Strands and loops on this DUF3630 domain-containing protein mix nonpolar side chains with several carboxylates and an arginine. A binder must cover the oily parts while compensating any charged or polar group it strips of water. Here the binder is an antibody Fv. All structures and binding outcomes below are computational predictions, and none has been measured.

Target: MQQLTAEALKQQASRQDELILLAFPLPDTPARANQFANRLGVVLDAVPQPPEWGADRMQVIYSAGELRFLLCIEWLCDAMWLEPAGGAASNTDTLWQHISSK

Starting design: VH: EVKLLESGGGLVQPGGSLKLSCAASGFTVEYSMMNWVRQAPGKGLEWIGEIHPVSGKINYTPSLKDKFIISRDNAKNTLYLQMIKVRSEDTALYYCVRIGLGKSPYMSWGQGTLVTVSA VL: QAVVTQESALTTSPGETVTLTCRSSTGAVTTGHRANWVQEKPDHLFTGLIGGTNNRAPGVPARFSGSLIGDKAALTITGAQTEDEAIYFCALWIGKLLVFGGGTKLTVL

Predicted starting complex, target first:
């Protein structure tokens, strides 16, 4: 997996259904999934919490000031996205603007 | 508003082929988990397969793998089902079904298109 | 080759609470199976009600709810109405396959 850059993230991000779809190939190992999550934090100036794993998915909560959002990876649907993680300051528009500013 | 409109059904002879279309509006087909489902007369629902968002990876019900080809045209926002060497048991209503991601994981259904396989 | 099993028929009355269940031959149903519930009304009209176990689709009345009960997925109709008479299918993701149940015919008398 190539190292994620802000330019690549913005190019591959698309909004639909109150989430931001990330059009990258999904990581094929847990270690690569963790590497992607950590690199995403660096790119977005956001602090990750430890990942939460399910049978076929991973979620990571990030904080960037008042903004909170999730990285969701679901292998069943071969999809990766960001979504707001609650709070008045955390909606899809604010998250999109945060991404776009990088 | 999410809308799914299947078309291309009709009468086909056994051994023939047919290509069904599903025109979509109100959402982007490329960014959705898209499915084909059929219902034979008096029968329940049978999942044919899916095409994944973005990557376009395709999974089929194993027993149906050699009978159908799922594809999409992202520029036309359209899903397709190619039927190969049809048999009488392929007579059914064929449905295009969207499943959303995140907080929208419910199904959106089209009205179906009827395929009748008759000699 | 997983099998998804539903009650073949249930009868209820207007105002009653009824629960339809959905079980997997492979074991207990979990949130990972992403249970979906679909209503079929006459002339083959299908409406998605619930997805991902408990996420109600827009426009679906609040009397419909999804949950996990014991080892099964469940659709509960709280205060059934005569227009709820229909066939209800569940579908479970088992591995990478979407498996439909045989459907439950709900009669409201």
């Amino acid at each position: 997996m190539q190292q994620l850059t802000a330019e690549a993230l913005k190019q591959q991000a698309s909004r639909q259904d109150e989430l931001i779809l990330l059009a990258f190939p999904l990581p094929d190992t847990p270690a690569r999934a963790n590497q992607f999550a950590n690199r995403l934090g660096v790119v977005l100036d956001a602090v990750p919490q430890p990942p939460e794993w399910g049978a076929d998915r991973m979620q990571v909560i990030y904080s960037a000031g008042e903004l909170r959002f999730l990285l969701c990876i679901e292998w069943l649907c071969d999809a990766m996205w960001l979504e707001p993680a609650g709070g008045a300051a955390s909606n899809t528009d604010t998250l999109w603007q945060h991404i776009s500013s990088k | 508003e999410v809308k799914l409109l299947e078309s291309g059904g009709g009468l086909v002879q056994p051994g023939g082929s047919l290509k069904l279309s599903c025109a979509a509006s109100g959402f982007t087909v490329e960014y959705s988990m898209m499915n084909w489902v059929r219902q034979a007369p008096g029968k329940g629902l049978e999942w044919i397969g899916e095409i994944h968002p973005v990557s376009g990876k395709i999974n089929y019900t194993p027993s149906l793998k050699d009978k159908f080809i799922i594809s999409r045209d992202n520029a036309k926002n359209t899903l397709y089902l190619q039927m190969i060497k049809v048999r009488s048991e392929d007579t059914a209503l064929y449905y295009c079904v969207r499943i959303g991601l995140g907080k929208s994981p419910y199904m959106s259904w089209g009205q179906g298109t009827l395929v009748t396989v008759s000699a | 080759q997983a099998v998804v099993t539903q009650e073949s028929a249930l009868t209820t009355s207007p105002g009653e609470t009824v629960t339809l269940t959905c079980r997997s031959s492979t074991g207990a149903v979990t949130t990972g199976h992403r249970a979906n519930w679909v209503q079929e009304k006459p002339d083959h009209l299908f409406t998605g009600l619930i997805g991902g176990t408990n996420n109600r689709a827009p426009g679906v009345p609040a009397r419909f709810s999804g949950s996990l009960i014991g080892d099964k997925a469940a659709l509960t109709i709280t205060g059934a109405q005569t227009e709820d008479e229909a066939i209800y299918f569940c579908a479970l993701w088992i591995g990478k396959l979407l498996v439909f149940g045989g459907g439950t015919k709900l009669t409201v008398l």

Binder residues are labelled VH or VL, and all others belong to the target. Numbering is sequential along each chain. Each variant is made from and compared with the reference, the best design so far, initially the starting design.

Does changing VL lysine 96 to arginine hurt binding?

Result: No, it is predicted to be essentially neutral, and the reference stays. Lysine only grazes target Leu76, whereas arginine packs against it and hydrogen-bonds to the backbone of Trp75 and Leu76. Two losses may offset this: VH Tyr31 stops packing against Gln16, and VL Arg34 loses its salt bridge with Asp56.

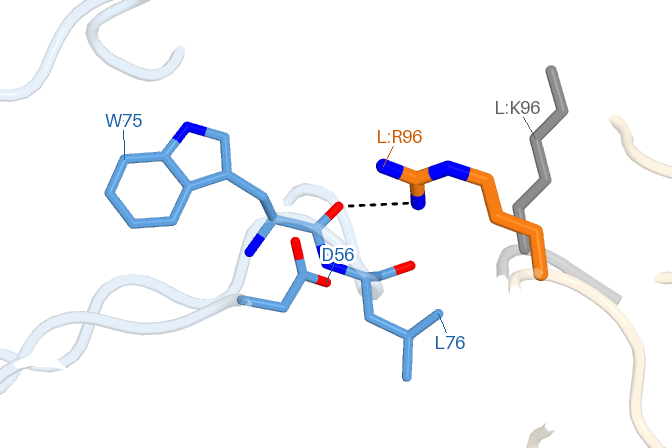
VL lysine 96 (gray) to arginine (orange), with target Asp56, Trp75 and Leu76 in blue. Throughout, dashed lines are the polar contacts of just the one model drawn; the discussion ignores those that don't recur across predictions.

Is binding unaffected by changing VH histidine 52 to arginine, VL arginine 34 to serine and VL tryptophan 93 to tyrosine?

Result: No, predicted binding drops sharply, and the variant is discarded. All three original residues touch target Leu76, and VL Arg34 also pairs with Asp56 and Glu74. The variant cannot be placed reliably on the target, so its contacts are unknown and no single substitution can be blamed.

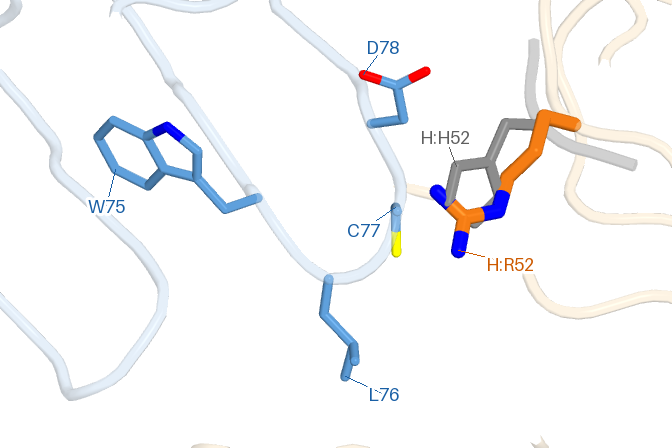
VH histidine 52 to arginine, with target Trp75, Leu76, Cys77 and Asp78.

Would VH histidine 52 to lysine make the Fv bind any differently?

Result: Yes, far more strongly in the model, and this becomes the reference. Lysine keeps histidine's hydrogen bond to the Leu76 backbone and its packing against Asp78, but loses Cys77. The salt bridge from VL Arg34 to Asp56 also goes. These contacts do not explain the gain, though a flexible cation beside acidic Asp78 plausibly helps.

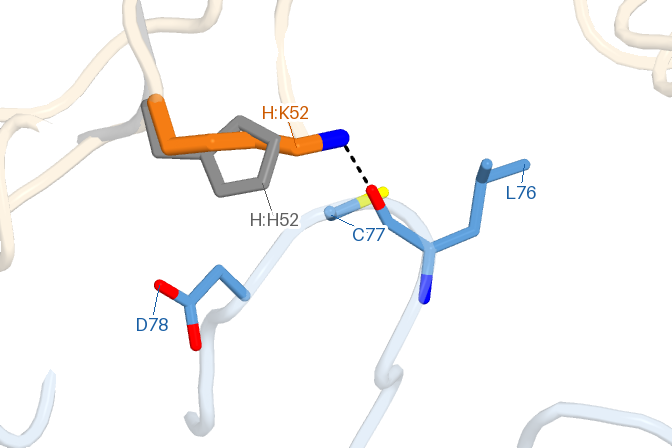
VH histidine 52 to lysine, with target Leu76, Cys77 and Asp78.

What does VH methionine 33 to leucine do to binding?

Result: Predicted binding is reduced, so methionine stays. It rests against target Cys77, while leucine finds no lasting contact. Both are nonpolar, but the shorter, branched chain probably lacks the reach.

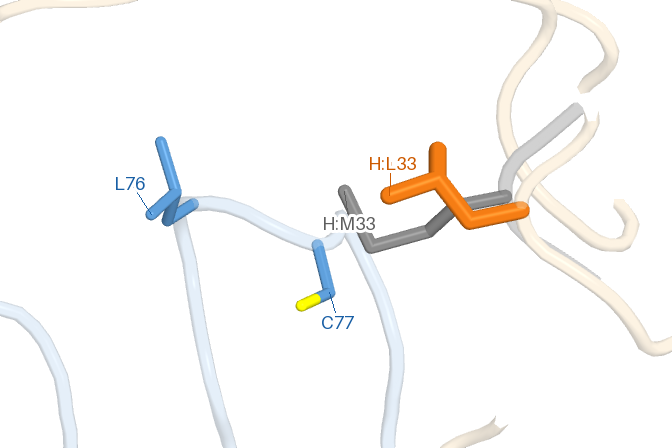
VH methionine 33 to leucine, with target Leu76 and Cys77.

Does VH valine 54 to glycine hurt binding?

Result: Yes, predicted binding suffers, and valine stays. Valine lies against target Leu21 and Ala23. Glycine has no side chain to cover them, so lost hydrophobic burial is the likely cost.

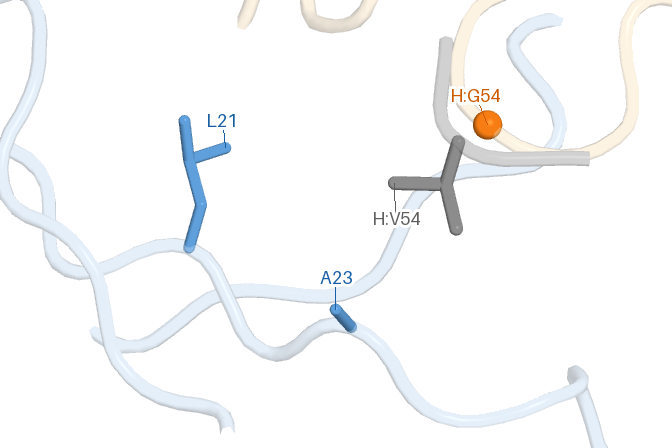
VH valine 54 to glycine, with target Leu21 and Ala23.

Is it true that VH lysine 103 to asparagine leaves binding unaffected?

Result: No, binding is expected to drop, and lysine stays. Both residues merely brush target Glu83, so direct contacts offer no explanation. Losing a longer-range attraction to this acidic surface is one possibility.

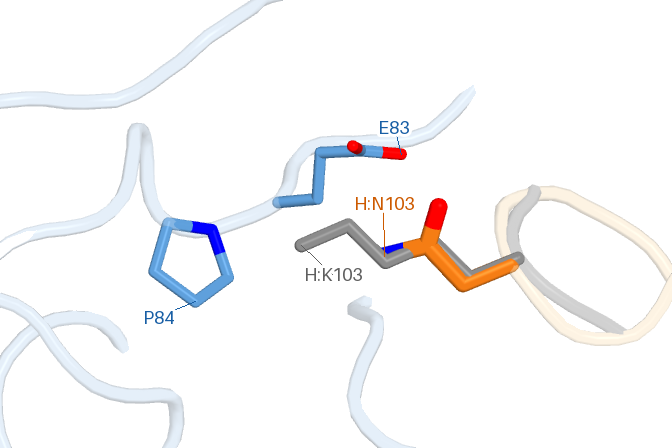
VH lysine 103 to asparagine, with target Glu83 and Pro84.

Would VH threonine 28 to isoleucine with VL glycine 32 to aspartate bind any differently from the reference?

Result: Yes, more strongly by prediction, and both substitutions carry forward. VH Ile28 keeps threonine's backbone hydrogen bond to Gln16. Where glycine only skimmed Leu76, VL Asp32 forms a salt bridge with Arg57, packs against Ala55 and hydrogen-bonds to its backbone. VL Thr31 also gains a hydrogen bond to Arg57. These new contacts may explain the gain, but neither substitution is tested alone.

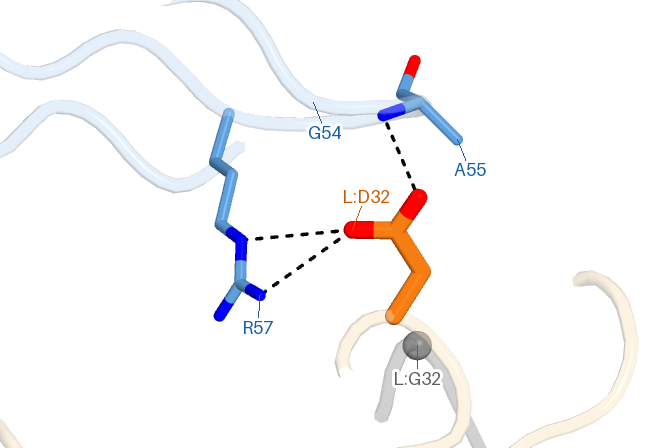
VL glycine 32 to aspartate, with target Gly54, Ala55 and Arg57.

What follows from combining VH isoleucine 28 to threonine, VH serine 104 to leucine and VL lysine 96 to arginine?

Result: Computed binding is reduced, and the reference stands. VH Thr28 adds a side-chain hydrogen bond to Gln16, VH Leu104 presses on Asp17 where serine hardly reached, and VL Arg96 bonds to the Trp75 backbone. Added contacts need not be favorable: leucine may shield a carboxylate from water without compensating it.

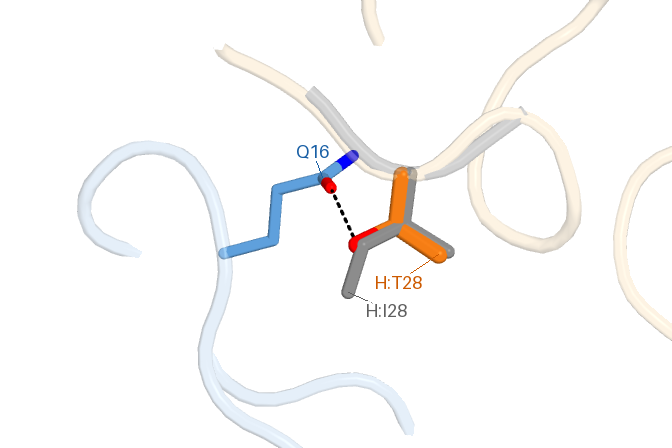
VH isoleucine 28 to threonine, with target Gln16.

Does VH methionine 33 to arginine hurt binding?

Result: No, the modelled effect is essentially neutral, and methionine stays. Arginine preserves the packing against Cys77 that leucine lost. This suggests that a long, flexible chain matters more here than charge.

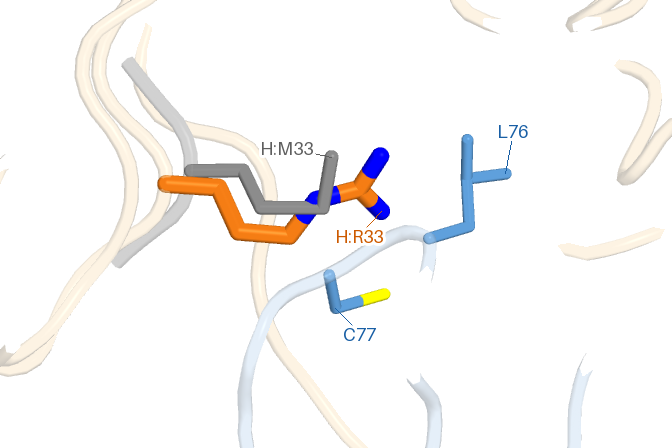
VH methionine 33 to arginine, with target Leu76 and Cys77.

Is binding unaffected by VH proline 53 to leucine plus VL arginine 34 to tyrosine?

Result: No, predicted binding falls steeply, and neither is kept. VH Leu53 adds Ala79 to proline's contact with Cys77. VL Tyr34 keeps Leu76, hydrogen-bonds to Arg57 and Glu74, and removes a positive charge beside Arg57, but gives up the salt bridge with Glu74. That lost pairing, or the loss of proline's restraint on its loop, could be responsible.

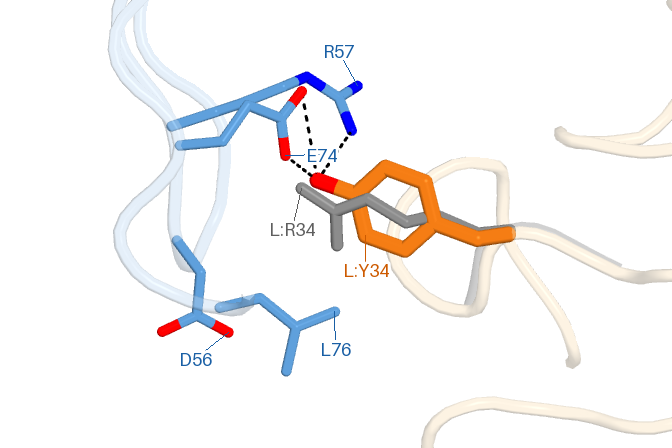
VL arginine 34 to tyrosine, with target Asp56, Arg57, Glu74 and Leu76.

Would VH lysine 52 to serine with VH leucine 101 to phenylalanine bind any differently?

Result: Yes, more weakly in the model, so the reference holds. VH Ser52 loses the hydrogen bond to Leu76 and scarcely reaches Asp78. VH Phe101 keeps Ala79 and Trp81 while trading Cys77 for Leu19 and Leu21. Lysine's earlier benefit makes its removal a suspect, but the ring's effect cannot be separated.

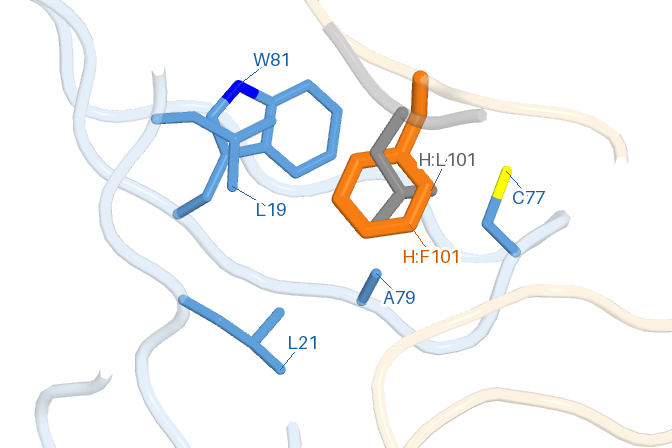
VH leucine 101 to phenylalanine, with target Leu19, Leu21, Cys77, Ala79 and Trp81.

What is the consequence of VH proline 105 to arginine, VL threonine 31 to aspartate and VL arginine 34 to tyrosine together?

Result: Predicted binding is enhanced, and all three enter the reference. VH Arg105 forms a salt bridge with Glu74, where proline had no stable contact. VL Tyr34 lies against Arg57, Glu74 and Leu76, while VL Asp31 loses threonine's hydrogen bond to Arg57. Unlike in the earlier variant with this tyrosine, Glu74 gets a replacement cation, which may allow the repulsion at Arg57 to be relieved at little cost.

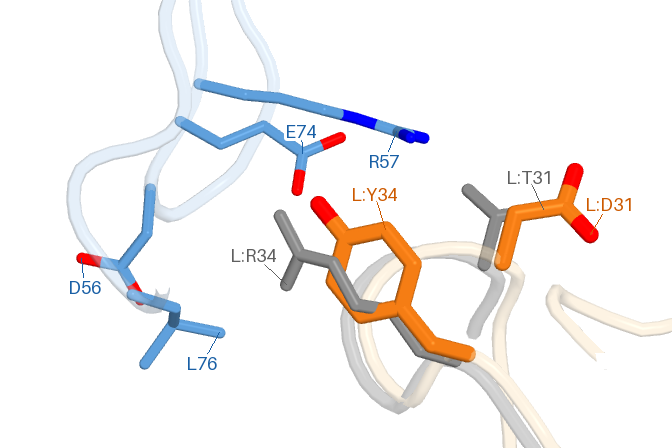
VL arginine 34 to tyrosine and VL threonine 31 to aspartate, with target Asp56, Arg57, Glu74 and Leu76.

Does VH serine 55 to leucine with VH arginine 98 to tyrosine hurt binding?

Result: Yes, computed binding suffers, and both are dropped. VH Leu55 loses serine's hydrogen bond to Asp78, and VH Tyr98 reduces the Asp17 salt bridge to a hydrogen bond. Elsewhere, VH Lys57 gains packing against Asp78, while VL Asp32 sits near the like-charged Asp56. Poorer partners for the target's carboxylates probably account for the decline.

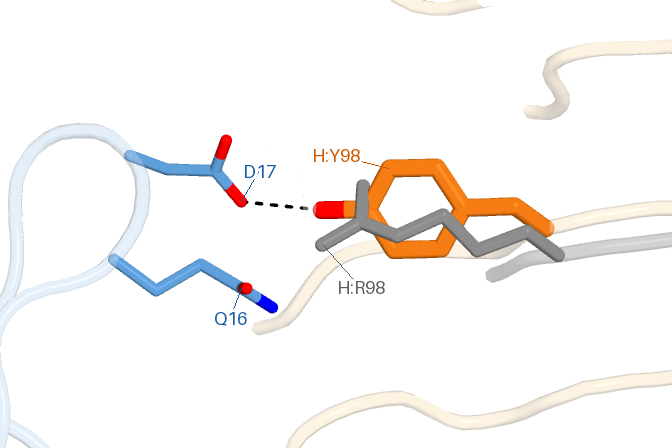
VH arginine 98 to tyrosine, with target Gln16 and Asp17.

Is it true that VH phenylalanine 27 to histidine plus VH arginine 98 to asparagine leaves binding unaffected?

Result: No, a large drop is predicted, and the reference stays. VH His27 sits more closely against Gln16 than phenylalanine did, but VH Asn98 loses Asp17 entirely, and VL Tyr34 stops packing against Arg57. Both variants that remove the Asp17 salt bridge do worse, suggesting that it matters, although neither isolates it.

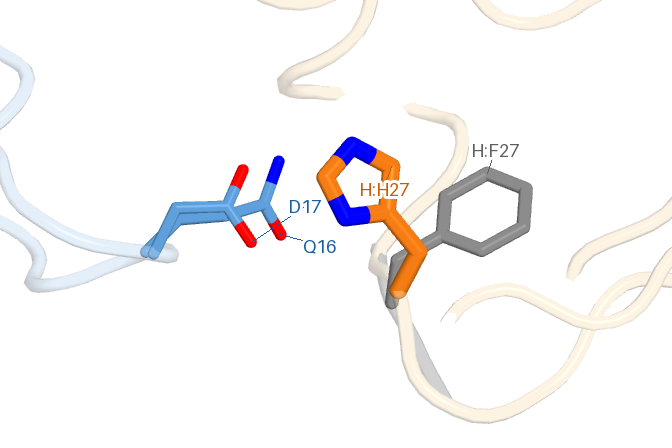
VH phenylalanine 27 to histidine, with target Gln16 and Asp17.

Would VH isoleucine 28 to threonine with VH serine 104 to leucine bind any differently from the present reference?

Result: Yes, far more weakly by prediction, so neither is kept. VH Thr28 again adds a hydrogen bond to Gln16, but VH Tyr31 loses its bond to Ser14. Leucine replaces serine against Asp17, and a greasy neighbor for that charge is again a possible cause.

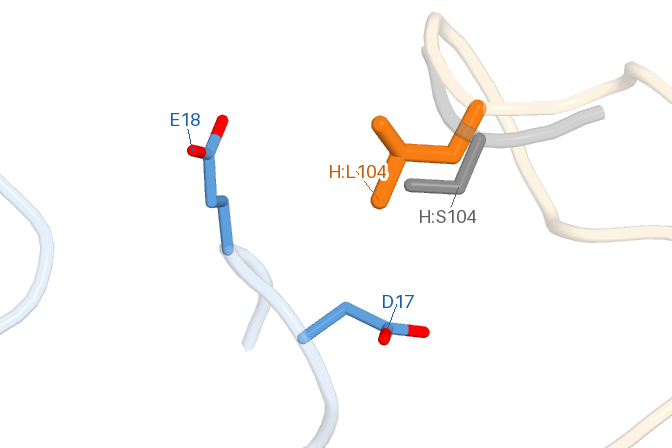
VH serine 104 to leucine, with target Asp17 and Glu18.

How does binding respond to VH isoleucine 28 to threonine, VH glutamate 30 to arginine and VH lysine 103 to phenylalanine?

Result: Modelled binding is greatly reduced, and the reference stands. VH Thr28 keeps the backbone bond to Gln16, VH Arg30 just reaches Ala23, and VH Phe103 grazes Arg57 instead of Glu83. VL Tyr34 gains a hydrogen bond to Glu74, but packing is lost between it and Arg57, between VL Asp32 and Ala55, and between VH Ser104 and Asp17. The harm may therefore be indirect.

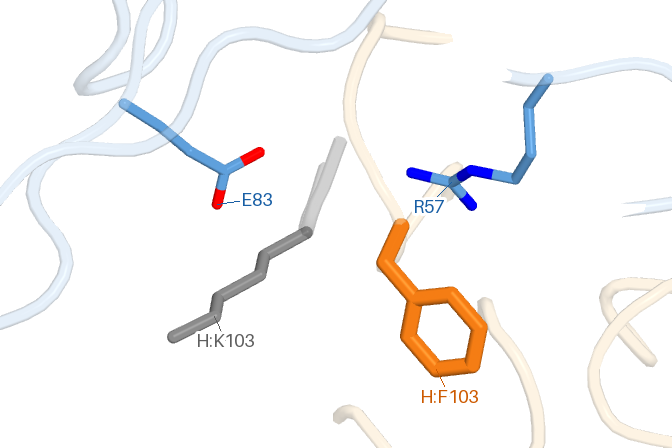
VH lysine 103 to phenylalanine, with target Arg57 and Glu83.

Does combining VH leucine 101 to tryptophan, VL tyrosine 34 to histidine and VL glycine 95 to leucine hurt binding?

Result: Yes, predicted binding suffers badly, and none is kept. VH Trp101 spreads onto Gln16, Leu19 and Leu21 but leaves Cys77, which VH Pro53 now touches. VL His34 exchanges tyrosine's packing for a hydrogen bond to Asp56, VL Leu95 finds no steady partner, and VH Tyr31 loses its bond to Ser14. The bulky indole may shift the fit, or the lost tyrosine packing may dominate.

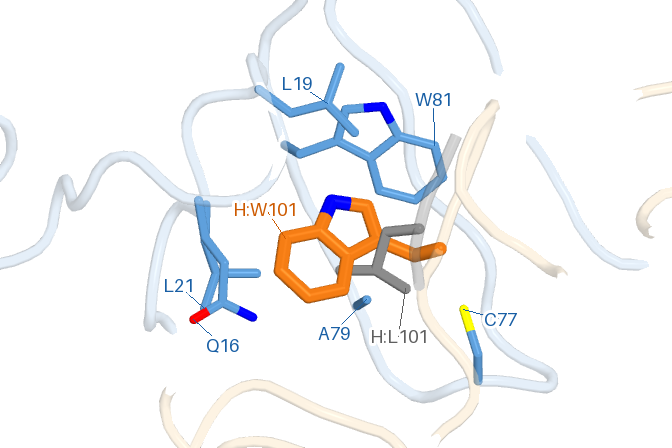
VH leucine 101 to tryptophan, with target Gln16, Leu19, Leu21, Cys77, Ala79 and Trp81.

The best design carries VH Ile28, Lys52 and Arg105 together with VL Asp31, Asp32 and Tyr34. It is predicted to bind far better than the start, and its interface is modelled with confidence.

Final design: VH: EVKLLESGGGLVQPGGSLKLSCAASGFIVEYSMMNWVRQAPGKGLEWIGEIKPVSGKINYTPSLKDKFIISRDNAKNTLYLQMIKVRSEDTALYYCVRIGLGKSRYMSWGQGTLVTVSA VL: QAVVTQESALTTSPGETVTLTCRSSTGAVTDDHYANWVQEKPDHLFTGLIGGTNNRAPGVPARFSGSLIGDKAALTITGAQTEDEAIYFCALWIGKLLVFGGGTKLTVL

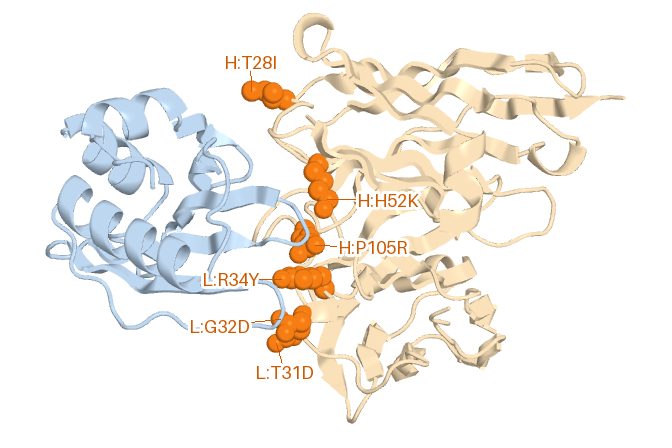
The final complex, with the target pale blue, the binder pale orange and side chains that differ from the start as orange spheres.

The predictions favor a binder that gives this target's charges suitable partners. The clearest single gain is VH Lys52, which lies against Asp78 and bonds to the Leu76 backbone. VH Ser55 and VH Lys57 also engage Asp78, while VH Arg98 pairs with Asp17, VH Arg105 with Glu74, and VL Asp32 with Arg57, though none of these is tested alone.

Among the charges, they favor well-fitted packing: a long, flexible chain at VH 33 for Cys77, a small hydrophobe at VH 54 for Ala23 and, less certainly, leucine at VH 101 for Cys77, Ala79 and Trp81. Tyrosine appears to suit VL 34 when another cation serves Glu74. Hydrogen bonds from VH Tyr31, VH Ser32 and the VH Ile28 backbone hold Ser14 and Gln16.

The predictions argue against shortening VH 33 or VH 54, and against replacing VH Lys103 despite its faint contact. Combined substitutions also caution against leaving Asp17 or Glu74 without a cation, putting large rings at VH 101, and pairing threonine at VH 28 with leucine at VH 104.